Shaping a minibinder for a transglutaminase-like protein

A phenylalanine sits at the end of a helix in our target, just before the chain turns through a glycine-rich loop into a strand. The target is a transglutaminase-like domain-containing protein from Bacteroidota, possibly one domain of it, and its partner is a 68-residue minibinder.

Target sequence: MSRDQNLTAVLAQNLEHAQIANFLSYQLTEDDMAFIQAAVKDVLRNMPQRAFNCTQISAIWAAIIADHSKIPISVICGDLQYNSKKIFVCNEPLPTAEDGTDIIGEWDGHCWLEFGGFIADASFFRTIYYGNVPETLKEMVVNQFGEGRGSIIATPEQMQQNGFEFIPKYSLSERQINGIIQGIAS

Starting binder: MARVRIFRNVLIVELYDDDDVSILALFRKYPNSMLIIHYKDEVDSIFPYAGLSPEEFARAVREDRRRR

Here is the predicted structure of the unmutated complex.
């Protein structure tokens, strides 16, 4: 099964056929990408630099983009591998909140955005810097890729060519996104 | 001022303060590169968050969503 076929199946968990078609065919403009970048700067400036807040970062970033543009965007959860080493392994979906309540619970996966054929990850570096990951991985990431409040943006092919594999397993619903935002807001 | 370096097929961009970059222009110039952008501003060095708290920020986003 190709990554594209897998992503389509993951999107279908929450999107109708017409929405998936729009998601897959949408062409980003210069203004779209500039807005996406402006949104992530706001998110990274206002959210704490700590490990394991990938769902918070991704959900709030996606909400800003969805609420102020027509860019079809999805919050994707799944595995992340780097040079065939498993960084995050997503064995279960993000716990479902009751309607209008916070999402509370433990979850072991990675969360990122997909839009316009790109993968965008604004939480990888915070997790490496502040998480409990192998020291050799941390040193290699800092030495090769630098440090700071960072994001990664590339196509799946560009990611794979540089050792990154983002493996989709679940997408977030609007209810889950709202629950995550409510959890930060309370 | 933006700092740009290349490591194999990875374009690493460091943005300071109000520096900006056109992501699509970078992809046109370096079409096979993965892009990493690091934001290096005063918040990292002096104040954790000079703007809204995370709670205030999330509340603002929530309110914008409710108005849709």
């Amino acid at each position: 099964m190709s990554r594209d076929q897998n992503l389509t199946a993951v999107l279908a968990q929450n999107l109708e056929h017409a929405q998936i078609a729009n998601f897959l065919s949408y062409q980003l403009t210069e203004d779209d990408m500039a807005f996406i970048q402006a949104a992530v700067k706001d998110v990274l400036r206002n959210m704490p630099q700590r490990a394991f807040n990938c769902t918070q970062i991704s959900a709030i970033w996606a909400a800003i983009i969805a609420d102020h543009s027509k860019i079809p965007i999805s919050v994707i959860c799944g595995d992340l591998q780097y040079n065939s080493k498993k960084i995050f392994v997503c064995n279960e979906p993000l716990p479902t909140a009751e309607d209008g309540t916070d999402i509370i619970g433990e979850w072991d996966g990675h969360c990122w955005l997909e839009f316009g054929g790109f993968i965008a990850d604004a939480s990888f570096f915070r997790t490496i810097y502040y998480g409990n990951v192998p020291e050799t991985l941390k040193e290699m990431v800092v030495n090769q890729f630098g440090e700071g409040r960072g994001s990664i943006i590339a196509t799946p092919e560009q990611m794979q060519q540089n050792g990154f594999e983002f493996i989709p397993k679940y997408s977030l619903s609007e209810r889950q996104i709202n629950g995550i935002i409510q959890g930060i807001a309370s | 001022m933006a700092r740009v370096r290349i490591f194999r097929n990875v374009l690493i961009v460091e943005l300071y303060d109000d520096d900006d970059v056109s992501i699509l222009a970078l992809f046109r110039k370096y079409p096979n590169s993965m892009l990493i952008i690091h934001y290096k501003d005063e918040v990292d060095s002096i104040f954790p968050y000079a703007g809204l708290s995370p709670e205030e920020f999330a509340r603002a986003v929530r309110e914008d969503r409710r108005r849709r």

All structures here are predicted, and every effect reflects a computed assessment of the interface, with nothing measured.

That phenylalanine is target F145. The binder's third strand runs past it, pairing with target R149 to I153. The binder's first helix lies against target E30 and M33, and its second against I60 and I64. Substitutions always name binder residues, and each variant is made from and compared with the baseline, the best design so far.

We begin with I36→V + H38→L, and computed binding goes down. Both sit in the third strand. Valine keeps the isoleucine's partners, target F125, F145 and I152. Leucine still touches the two phenylalanines, but gives up the histidine's hydrogen bond to the F145 backbone and its fit against the target's G146 to G148 loop. That seems the likelier cost.

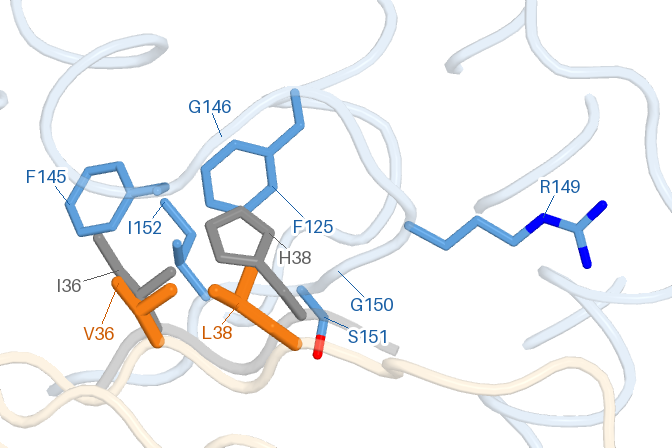
H38→L and I36→V near target F125, F145 and I152, with old side chains gray, new ones orange and target residues blue. These views use one predicted model apiece and draw its polar contacts as dashes; the description keeps to bonds found in a majority of the models.

With I12→S + A58→G, the modelled interaction gets much weaker. Serine in the second strand still reaches target F145. In the second helix, alanine rested on target I184 and A185, which glycine only grazes. Losing nonpolar surface and loosening a helix could both contribute.

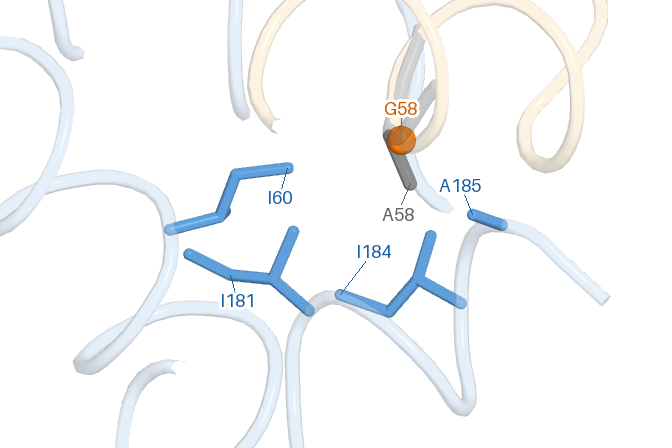
A58→G beside target I60, I181, I184 and A185.

Next is A50→G + G51→N, which scores above the baseline. These residues, in the loop before the second helix, had little contact with the target. Now the G50 backbone hydrogen-bonds to target D42 and N46, N51 lies against R45, and the backbone of binder Y49 also bonds to D42. Moving the flexible glycine may let the loop turn its backbone toward these polar residues. We carry both substitutions forward.

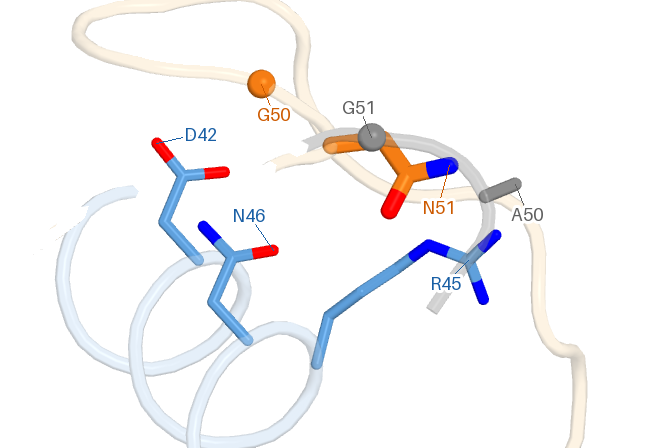
A50→G and G51→N with target D42, R45 and N46, the old binder laid onto the new pose.

F7→Q + V10→L sends computed binding sharply down. In the first strand, F7 covered target Q144 and F145, whereas glutamine merely brushes Q144. Leucine on the neighbouring strand keeps target F145 but trades N162 for Q144. It plausibly cannot make up for the missing ring, though either change could be responsible.

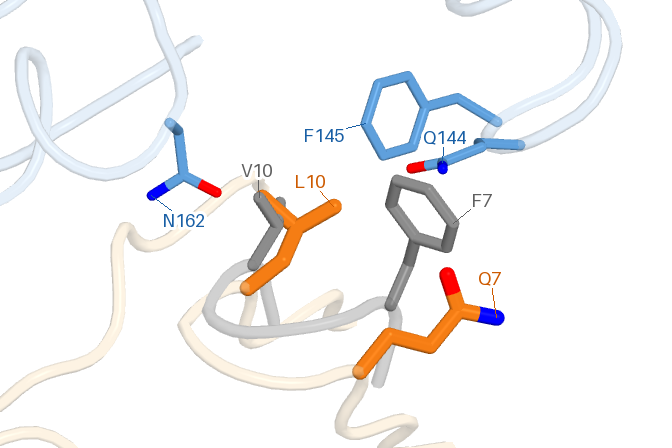
F7→Q and V10→L near target Q144, F145 and N162.

For N9→D + F57→W, the modelled interaction gets weaker. Loop position 9 keeps its backbone bond to target N162, and tryptophan in the second helix meets the same target residues as phenylalanine, including V43, M47, I60 and I64. Elsewhere, binder F47 and Y49 lose contacts, and binder D64 comes close to the like-charged target D67. Perhaps the larger ring shifts how the binder sits.

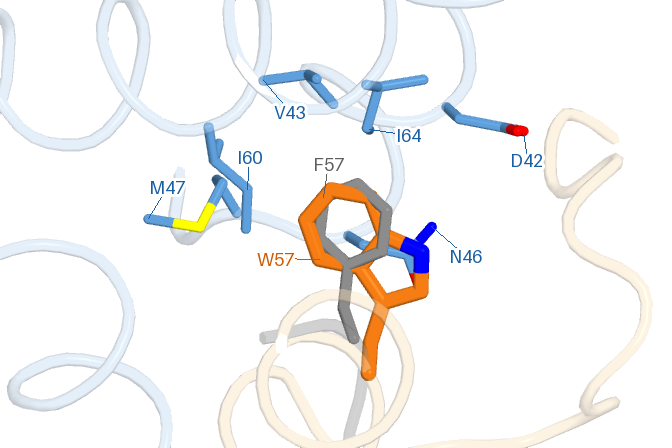
F57→W among target D42, V43, N46, M47, I60 and I64.

Now take P31→Y + I37→N, which scores far below the baseline. The backbone of loop residue P31 bonded to target Q158, and I37 paired with S151 in the strand. This variant cannot be placed reliably on the target, so we have no new contacts to explain the result.

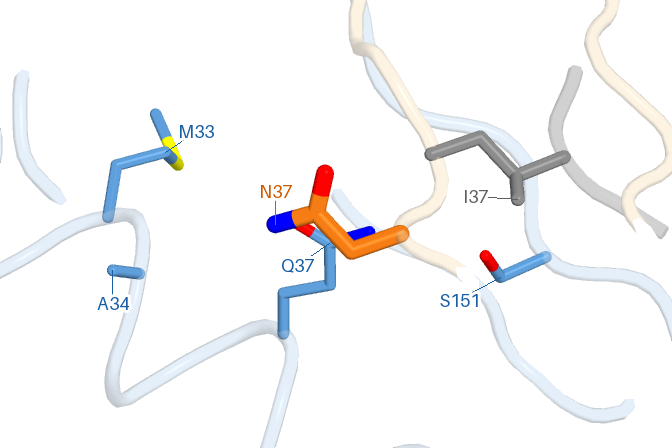
I37→N near target M33, A34, Q37 and S151, the variant laid onto the earlier design's pose.

M34→Y + I36→V brings computed binding down a long way. Methionine in the third strand nestled among target I152, A154, M159, N162 and F164. Tyrosine picks up Q158 but loses I152 and F164, and valine also lets go of I152. A flexible, nonpolar chain probably fits this hollow better than a rigid ring with a polar tip.

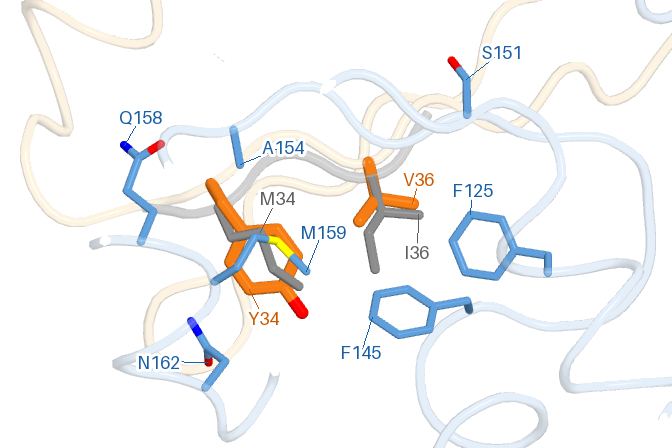
M34→Y and I36→V with target F125, F145, A154, Q158, M159 and N162.

With V21→P + I37→G, the modelled interaction becomes far weaker. Loop position 21 is at the fringe of the interface before and after. Glycine keeps the backbone pairing with target S151 and even extends it to G150, yet binder F27 loses target I153 and binder H38 loses F125. Glycine tends to destabilize strands and proline restricts loops, so either might disturb the surrounding fit.

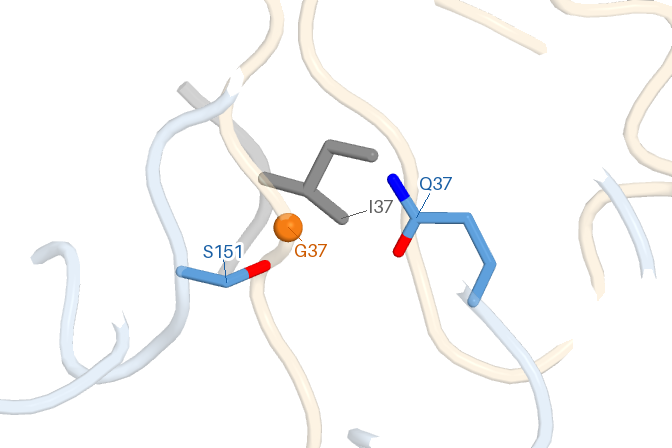
I37→G beside target Q37 and S151.

L15→N + S53→T leaves computed binding about level. Position 15, in the second strand, loses a marginal touch on target Q37, while threonine in the loop skims N46 as serine did. Neither position was doing much at the interface, and the baseline stays.

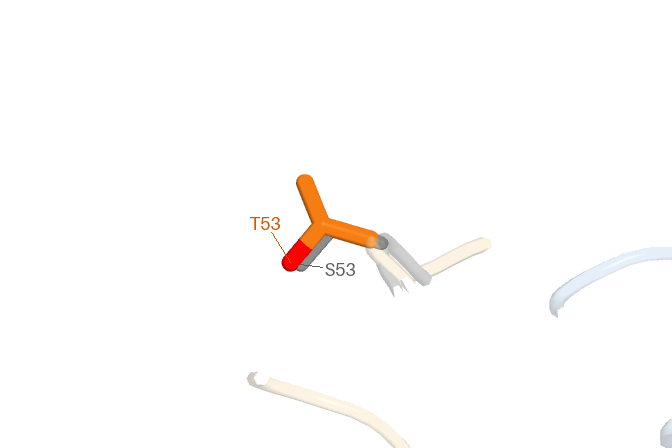
S53→T, with no target residue close enough to be drawn.

With D20→S + I46→G, computed binding goes up. Neither loop residue had a lasting target contact, and afterward only the serine faintly touches Q37. The gains are among their neighbours: the backbones of binder D19 and V21 bond to target K41 and Q37 respectively, and binder P48 settles on target A38. Smaller side chains may let these loops lie closer, though we cannot divide the credit. Both substitutions join the baseline.

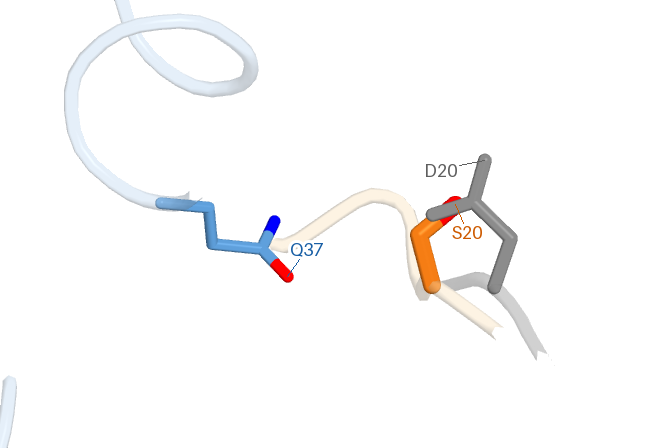
D20→S beside target Q37.

I36→V + D41→G scores about the same as this new baseline. Valine keeps target F125 but loses F145, as does binder F7, while binder M34 gains it. Glycine, in the loop after the third strand, adds a backbone bond to target R149 where aspartate had no steady partner. Gains and losses may cancel, and neither substitution is kept.

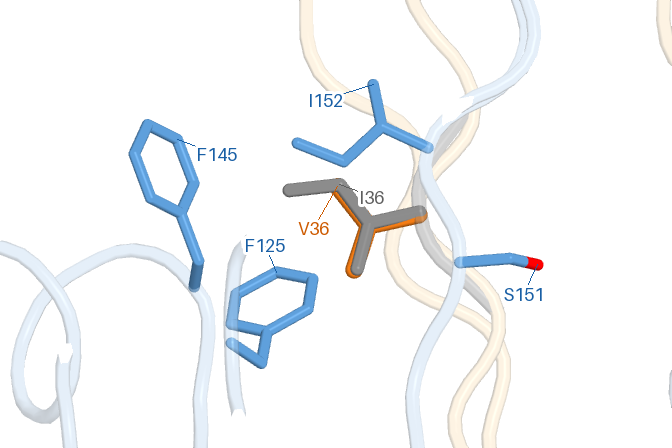
I36→V near target F125, F145, S151 and I152.

Under F7→Y + H38→L, the modelled interaction weakens. Tyrosine touches target M140 and Q144 but leaves F145. Leucine retains only F145, without the histidine's hydrogen bond or loop contacts. Both changes appear to loosen the hold around the end of that target helix.

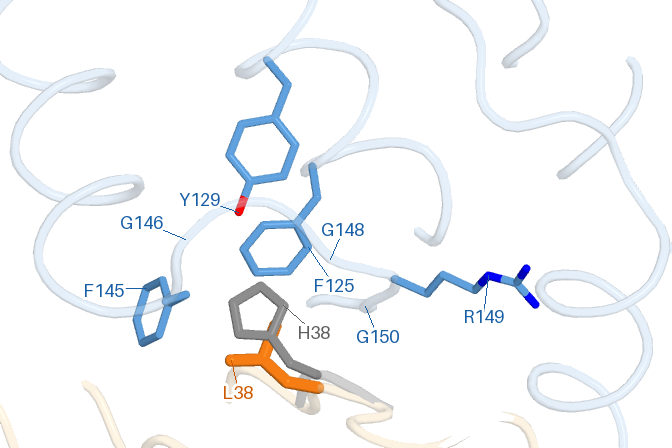
H38→L with target F125, Y129, F145, G146 and G148.

D18→E + H38→N scores below the baseline. Loop position 18 loses just a glancing contact with target K41. Asparagine at 38 can form hydrogen bonds, yet here it hardly reaches target F145, R149 and G150, and the histidine's bond is gone. Polarity alone seems insufficient without the ring's size and shape.

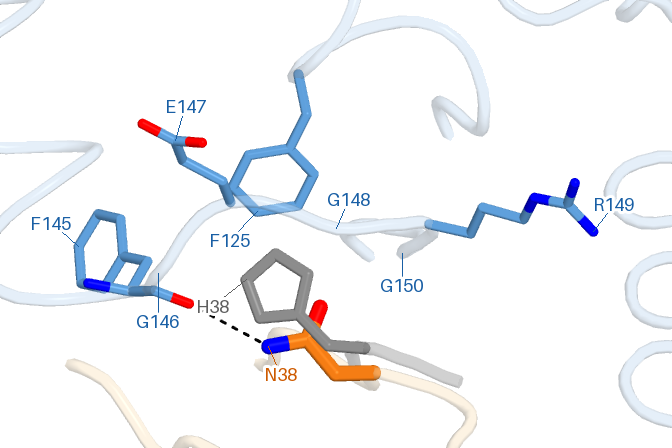
H38→N beside target F125 and the stretch from F145 to G150.

Combine H38→L + D41→G, and computed binding goes down. Glycine again bonds to target R149, but leucine holds only F125. The same glycine accompanied I36→V with no net cost, which points toward the loss of histidine, although that change is never tested alone.

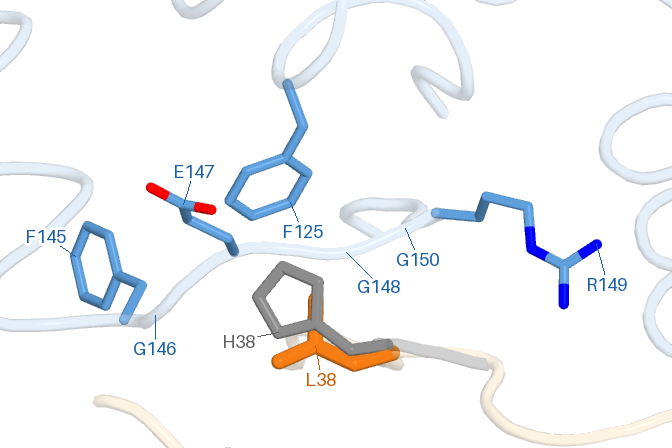
H38→L with target F125 and residues F145 through G150.

Y49→F + A58→R makes the modelled interaction much weaker. In the loop, phenylalanine keeps target I64 but loses H68 and the backbone bond to D42. Arginine keeps target I184, reaches M47 and bonds to the N46 backbone, but leaves A185. Binder P48 also comes away from target F35 and A38. The long arginine may crowd a spot that suits alanine, though the missing tyrosine hydroxyl could matter too.

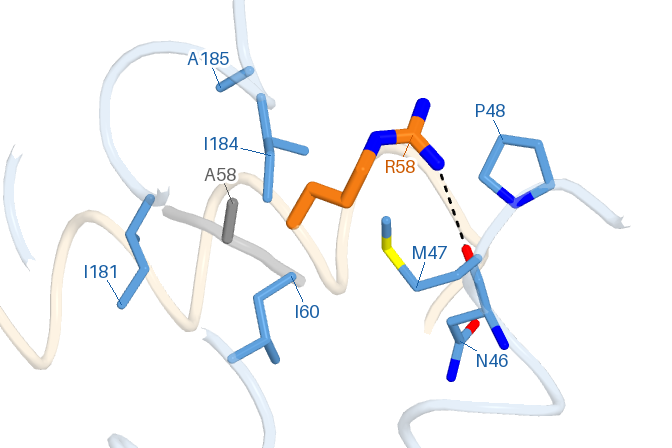
A58→R among target N46, M47, I60, I184 and A185.

The best design overall therefore carries D20→S + I46→G + A50→G + G51→N. It scores above the starting binder, and its interface is predicted with confidence.

Final binder: MARVRIFRNVLIVELYDDDSVSILALFRKYPNSMLIIHYKDEVDSGFPYGNLSPEEFARAVREDRRRR

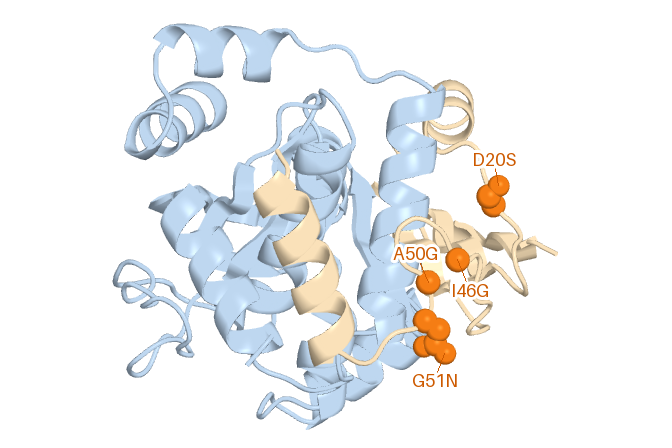
The whole final complex, with the target pale blue, the binder pale orange and side chains that differ from the start as orange spheres.

So what does this target want? Substitutions came in pairs, so preferences at single positions are inferences. The predictions favor a binder strand paired with target R149 to I153, with flexible, nonpolar methionine at 34, strand-forming isoleucine at 37, and histidine at 38 to fit the target loop and bond to the F145 backbone. Around target F145, they favor phenylalanine at binder position 7 and branched nonpolar residues at 10, 12 and 36. In the second helix, they favor phenylalanine at 57 against target I60 and I64, and a small alanine at 58 against I184 and A185.

The predicted gains come from the binder's loops, where serine at 20, glycines at 46 and 50, and asparagine at 51 accompany new backbone bonds to the target helix spanning Q37 to N46. The changes to avoid, on these predictions, are glycine at 37 or 58, extra bulk at 34, 57 or 58, polar replacements at 7, 12 or 37, and leucine or asparagine in place of histidine 38.